# Nanobody mutations at the interface with plasmid pARN4

The target was a protein from plasmid pARN4 of Sulfolobaceae, possibly a single domain.

Target sequence: MNMRWLKKREVIIYFLLFKKFRYEKFNIADAFSVLGPYFSKKVTYNSISYMTKIGLITKLSNVEYRLNPFDDFVLSFLAKPYLERRVTLRRRIQ

Starting nanobody, numbered sequentially: QVQLVETGGGLVQAGGSLRLSCVASGGTFRIYAMGWFRQAPGKERDFVAGIIWDDGNTYYQDSVKGRFTISRDNAKNTVYLQMNSLKPEDTAVYYCKATLYPPGNTAEVFDVWGRGTLVTVSS

Backbone model:
Amino acid sequence: MNMRWLKKREVIIYFLLFKKFRYEKFNIADAFSVLGPYFSKKVTYNSISYMTKIGLITKLSNVEYRLNPFDDFVLSFLAKPYLERRVTLRRRIQ
Amino acid sequence: QVQLVETGGGLVQAGGSLRLSCVASGGTFRIYAMGWFRQAPGKERDFVAGIIWDDGNTYYQDSVKGRFTISRDNAKNTVYLQMNSLKPEDTAVYYCKATLYPPGNTAEVFDVWGRGTLVTVSS
Repeated sequence: MNMRWLKKREVIIYFLLFKKFRYEKFNIADAFSVLGPYFSKKVTYNSISYMTKIGLITKLSNVEYRLNPFDDFVLSFLAKPYLERRVTLRRRIQ
Repeated sequence: QVQLVETGGGLVQAGGSLRLSCVASGGTFRIYAMGWFRQAPGKERDFVAGIIWDDGNTYYQDSVKGRFTISRDNAKNTVYLQMNSLKPEDTAVYYCKATLYPPGNTAEVFDVWGRGTLVTVSS
């Protein structure tokens, strides 16, 4: 099953976490403290869980996480499959 | 000016218990969360347990679930870590961390760390 692209909220959550933590590890309570002014604990947990599932976040333990670089994620998740299809299509036309 | 002071560390045999305390004092603040981290020699500082101040919800690293209990005393700005069934692998310096709101701004938080307290678990 193909995984969906990020929702607007998930992109915002990623960059709020990035502003605070960069690529250093953080725990779920720290994430709640950063995001709590804007989002419920449920929304925060579900967003981190989905970003972990698709590879934008690395889970280090049951409670600790680290962000992966967003550009690397875009290249692997979105650009690579698209560009591979473009190479195939150009071969057919040529 | 906010300070965290940990107490309760020491030497204990495997299977034993210790209770750590951490008091937040100094300045004006509200607590969002407090928690415990640990660092063994040559390793990164790892999360152990945390508690969110407003709802009392607790979070634990899997390796300590069922053995460690975090609790708080709101009136004393104090968090506790009851450590039971201690193992040599629990040997580390234990650090308290608090996430705090400054006066008048509930959207912006800052972190404070304690100096640490050594826990040694002998076999």

All structures and outcomes below are computational predictions, untested by experiment.

## The CDR loops

The first design combined tyrosine 32 to phenylalanine, aspartate 54 to glutamate, tyrosine 59 to histidine and alanine 107 to valine, and was predicted to be damaging. In the parent sequence, Tyr32 hydrogen-bonded to the backbone of target Phe32, Asp54 paired with target Lys41, and Tyr59 lay against target Ile28 and Phe32. The variant could not be placed reliably, leaving the cause unresolved.

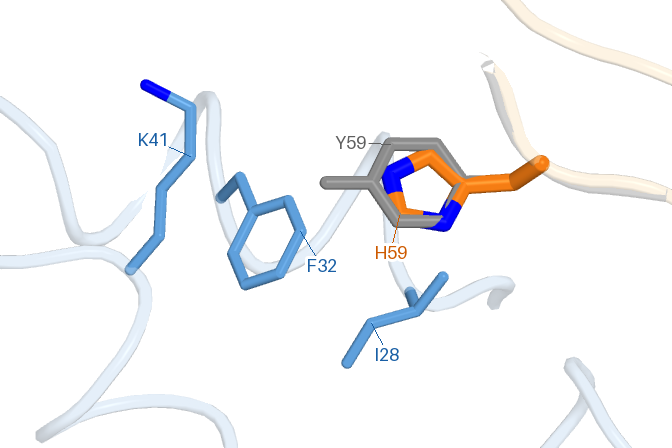
Tyrosine 59 to histidine, overlaid on the parent pose near target Ile28, Phe32 and Lys41, with the old side chain gray, the new one orange and the target blue. Here and below, any dashes link polar atoms that lie close in one sampled model; only those that persist from model to model count as bonds in the text.

Threonine 99 to asparagine, in CDR3, was predicted to be strongly advantageous. Threonine had only rested against target Ser33. Asparagine kept that contact and added a hydrogen bond to target Asp30, probably because its amide could reach the carboxylate. Binder Tyr101 also gained a bond to the target Ser33 backbone, and binder Val109 met target Val34. This design became the parent sequence.

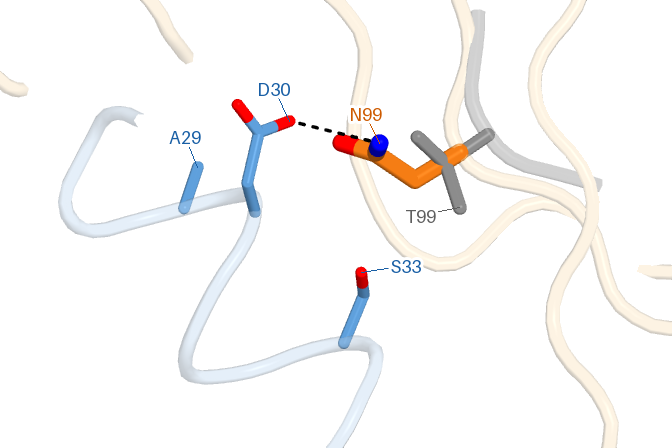
Threonine 99 to asparagine, with target Ala29, Asp30 and Ser33.

Together, aspartate 54 to threonine, tyrosine 59 to tryptophan, tyrosine 101 to isoleucine and glutamate 108 to tyrosine were predicted to be severely damaging. Trp59 touched target Ile28, Ala29 and Val63 but gave up target Phe32, and the other new residues made no lasting contact. The Asp54 salt bridge and the Tyr101 hydrogen bond both disappeared, and the losses may have been cumulative.

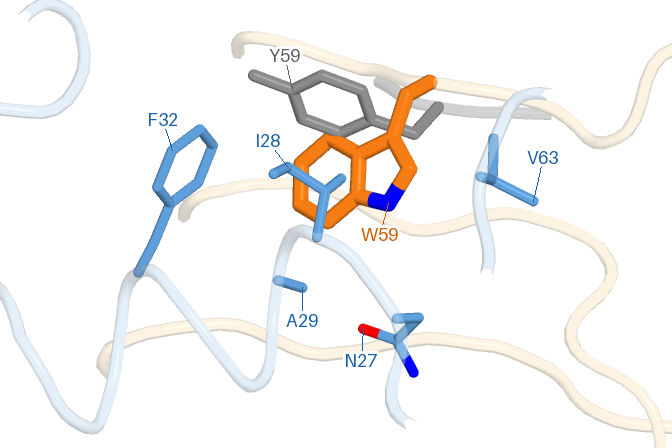
Tyrosine 59 to tryptophan, with target Asn27, Ile28, Ala29, Phe32 and Val63.

Heavy damage was also predicted for tyrosine 32 to glutamine, tyrosine 59 to asparagine, tyrosine 101 to phenylalanine and alanine 107 to methionine. No dependable pose emerged. The design removed two rings that had flanked target Phe32 and altered both residues touching target Pro37, so no single cause stood out.

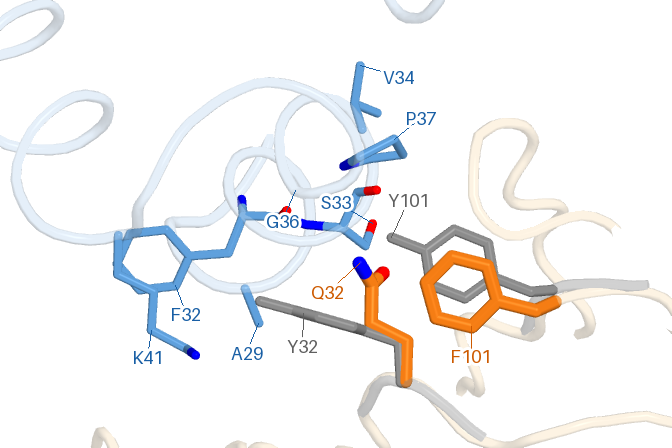
Tyrosine 32 to glutamine and tyrosine 101 to phenylalanine, overlaid on the parent pose near target Phe32, Ser33 and Pro37.

## CDR3 and its neighbours

Tyrosine 101 to methionine alone was predicted to be tolerated, with no clear gain, and was not retained. Methionine reproduced neither the bond to the target Ser33 backbone nor the contact with target Pro37. These interactions appeared dispensable, perhaps offset by new framework contacts with target Lys25 and Val63.

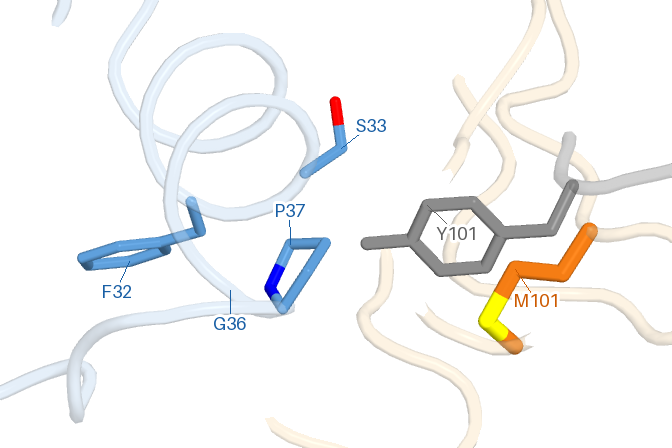
Tyrosine 101 to methionine, with target Phe32, Ser33, Gly36 and Pro37.

Glutamate 108 to glycine was likewise predicted to be neutral, leaving the parent sequence unchanged. The glutamate had only grazed target Lys19, so removing its side chain presumably cost little.

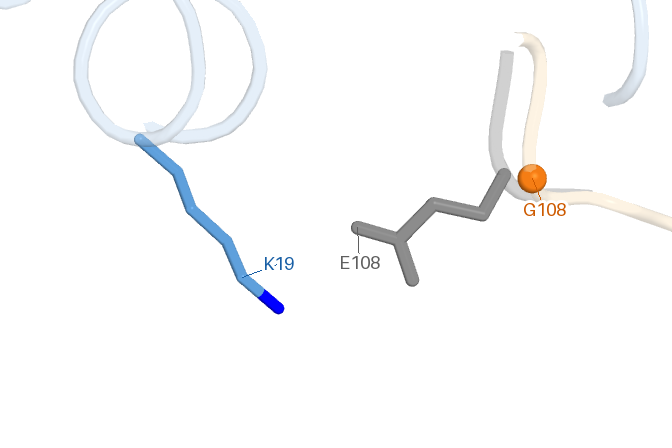
Glutamate 108 to glycine, with target Lys19.

A design carrying asparagine 57 to aspartate, proline 103 to leucine, threonine 106 to arginine and aspartate 111 to leucine was predicted to be advantageous. In CDR2, Asp57 took over the salt bridge to target Lys41 from Asp54. Leu111 traded a salt bridge with target Lys20 for packing against it, and removed a negative charge near target Asp30. Positions 103 and 106 stayed out of steady contact. Relief of repulsion may have helped, although no mutation was isolated, and all four entered the parent sequence.

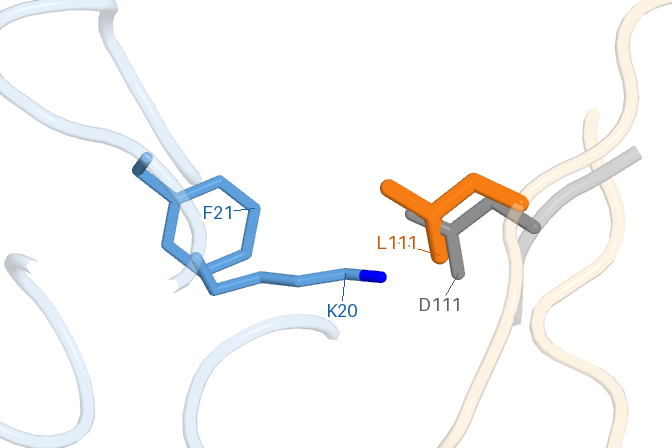
Aspartate 111 to leucine, with target Lys20 and Phe21.

## The target helix around Ser33

The combination of tyrosine 32 to aspartate, isoleucine 52 to valine, tyrosine 101 to serine and valine 109 to aspartate was predicted to be damaging. Val52 still touched target Ala29, and Asp109 gained a salt bridge to target Lys20 while losing its packing on target Ser33 and Val34. Asp32 only brushed target Ser33, Ser101 disengaged, and binder Asn99 lost its bond to target Asp30. The new ion pair apparently could not compensate for a looser fit along the helix.

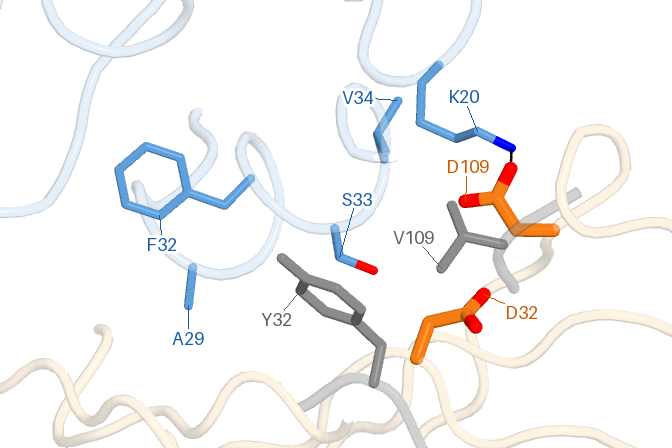
Valine 109 to aspartate and tyrosine 32 to aspartate, with target Lys20, Phe32, Ser33 and Val34.

Valine 109 to threonine, despite the similar shape, was predicted to be strongly damaging. Threonine hydrogen-bonded to target Ser33 but lost valine's contact with target Val34 and its backbone bond to target Lys20. Binder Tyr101 also lost its hydrogen bond. The site seemed to prefer a nonpolar group, though the contacts did not fully explain so large an effect.

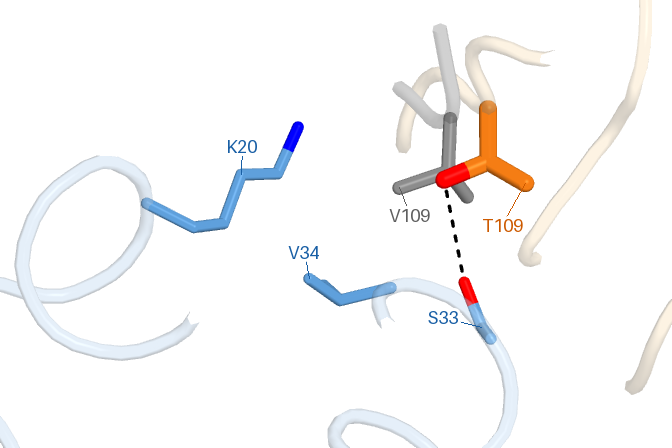
Valine 109 to threonine, with target Lys20, Ser33 and Val34.

In CDR1, tyrosine 32 to asparagine was predicted to be tolerated, without displacing the parent sequence. Tyrosine had lain against target Phe32 and Ser33, whereas asparagine touched only the serine and hydrogen-bonded to it. That bond plausibly made up for the missing ring.

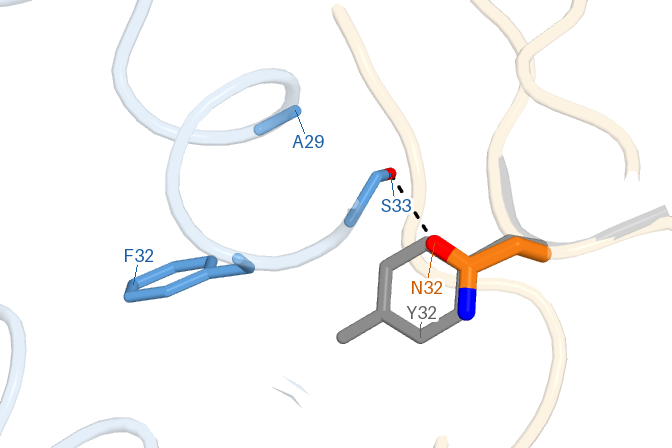
Tyrosine 32 to asparagine, with target Ala29, Phe32 and Ser33.

Severe damage was predicted when tyrosine 32 to threonine, isoleucine 52 to leucine, asparagine 99 to glutamate and phenylalanine 110 to glutamate were combined. The model found no credible arrangement of the complex. Asn99 had bonded to target Asp30 and Ser33, and a glutamate there might repel the aspartate, but the other mutations could also have contributed.

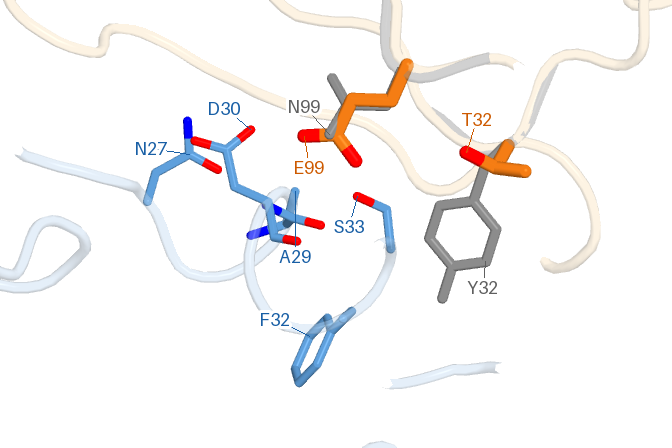
Asparagine 99 to glutamate and tyrosine 32 to threonine, overlaid on the parent pose near target Asp30, Phe32 and Ser33.

Tyrosine 32 to glutamate was predicted to be highly damaging by itself, and left the pose uncertain. Since asparagine had been tolerated, loss of the ring was an insufficient explanation. A longer, charged side chain may have been hard to accommodate against target Phe32 and Ser33.

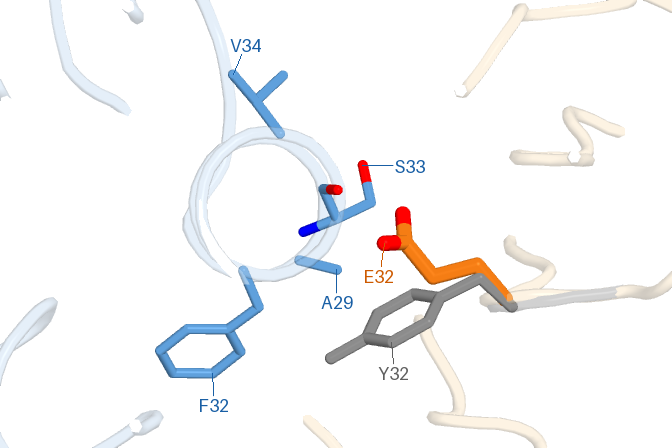
Tyrosine 32 to glutamate, overlaid on the parent pose near target Ala29, Phe32, Ser33 and Val34.

For valine 109 to glutamine, the prediction was damaging, though less so than for threonine. Glutamine bonded to the target Ser33 backbone while binder Tyr101 lost its own bond there. Valine's contacts with target Lys20 and Val34 also vanished, again suggesting that a polar group was a poor substitute.

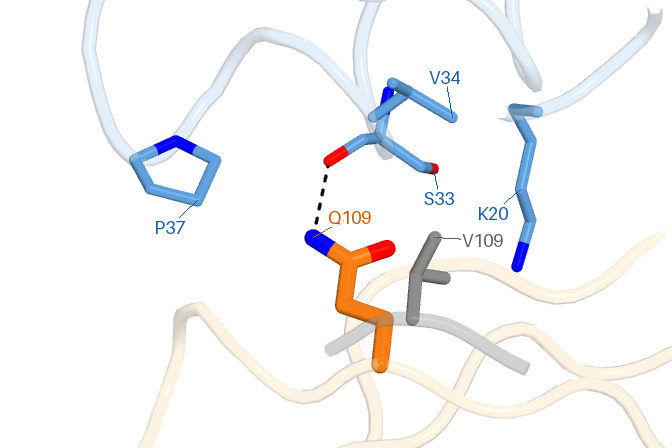
Valine 109 to glutamine, with target Lys20, Ser33, Val34 and Pro37.

## Around target Asp30 and Phe32

Leucine 111 to phenylalanine was predicted to be advantageous and was carried into the parent sequence. Leucine had reached only target Lys20, whereas the ring also met target Phe21 and Asp30. The broader, uncharged surface probably filled this site better. Binder Gln61 additionally gained a hydrogen bond to target Glu64.

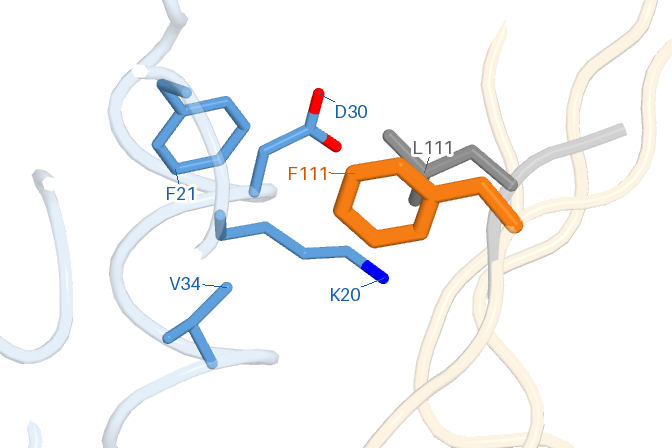
Leucine 111 to phenylalanine, with target Lys20, Phe21, Asp30 and Val34.

Lysine 97 to tyrosine, at the base of CDR3, was predicted to be severely damaging. Lysine had formed a salt bridge with target Asp30, and without it no reliable pose was obtained. A bulky neutral ring presumably could not replace that charge pairing.

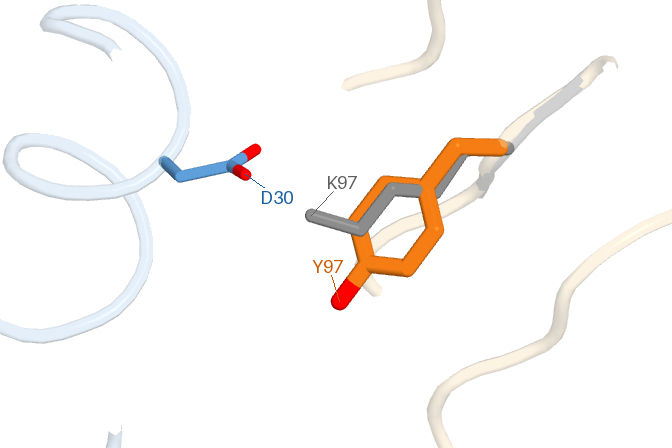
Lysine 97 to tyrosine, overlaid on the parent pose near target Asp30.

Tyrosine 32 to arginine, tyrosine 59 to serine, tyrosine 101 to leucine and phenylalanine 111 to isoleucine were jointly predicted to be strongly damaging. The complex could not be modelled with confidence. The design removed rings that had contacted target Phe21, Ile28, Phe32 and Pro37, and their individual contributions could not be separated.

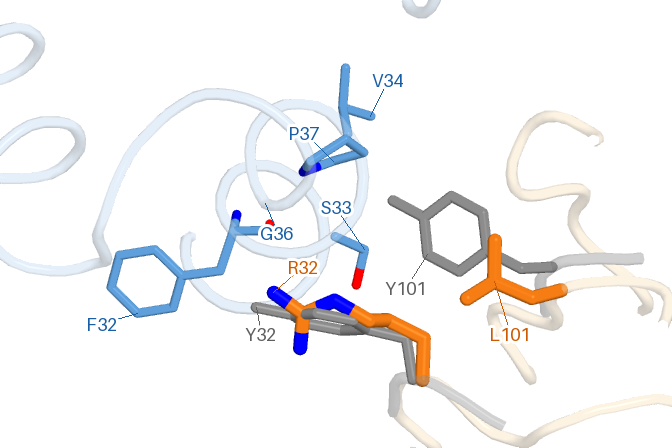
Tyrosine 32 to arginine and tyrosine 101 to leucine, overlaid on the parent pose near target Phe32, Ser33 and Pro37.

## The interface as a whole

The best design carried asparagine 57 to aspartate, threonine 99 to asparagine, proline 103 to leucine, threonine 106 to arginine and aspartate 111 to phenylalanine. It was predicted to be far better than the starting nanobody, with a confidently modelled interface.

Final sequence: QVQLVETGGGLVQAGGSLRLSCVASGGTFRIYAMGWFRQAPGKERDFVAGIIWDDGDTYYQDSVKGRFTISRDNAKNTVYLQMNSLKPEDTAVYYCKANLYPLGNRAEVFFVWGRGTLVTVSS

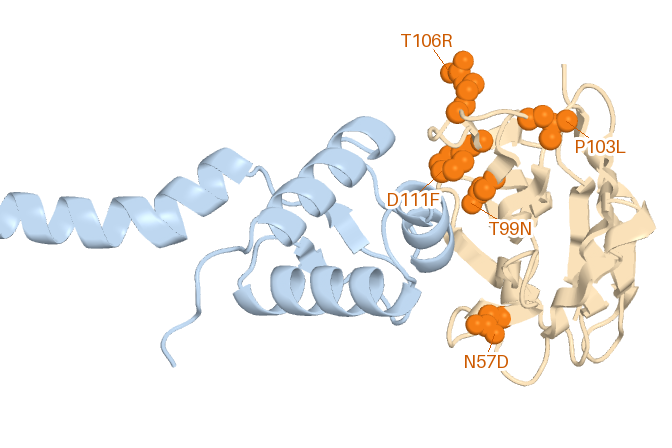
The final complex, with the target pale blue, the binder pale orange and side chains that differ from the start as orange spheres.

The predictions favored surrounding target Asp30 with a positive charge at binder position 97, a neutral hydrogen-bond donor at 99 and an aromatic ring at 111 that also reached target Lys20 and Phe21. They preferred nonpolar valine at 109 against target Ser33 and Val34, and accepted tyrosine or asparagine at 32. Binder positions 101 and 108 were more permissive.

In CDR2, Ile52 and Tyr59 covered target Ala29, Ile28 and Phe32, while Asp55 and Asp57 paired with target Lys41, although none was tested alone. Unmutated framework residues 44 to 47 and 60 to 62 engaged target Lys25, Asn27 and Ser61 to Glu64. The predictions disfavored replacing binder Lys97 with tyrosine, placing glutamate at 32, making 109 polar, or changing several interface tyrosines at once.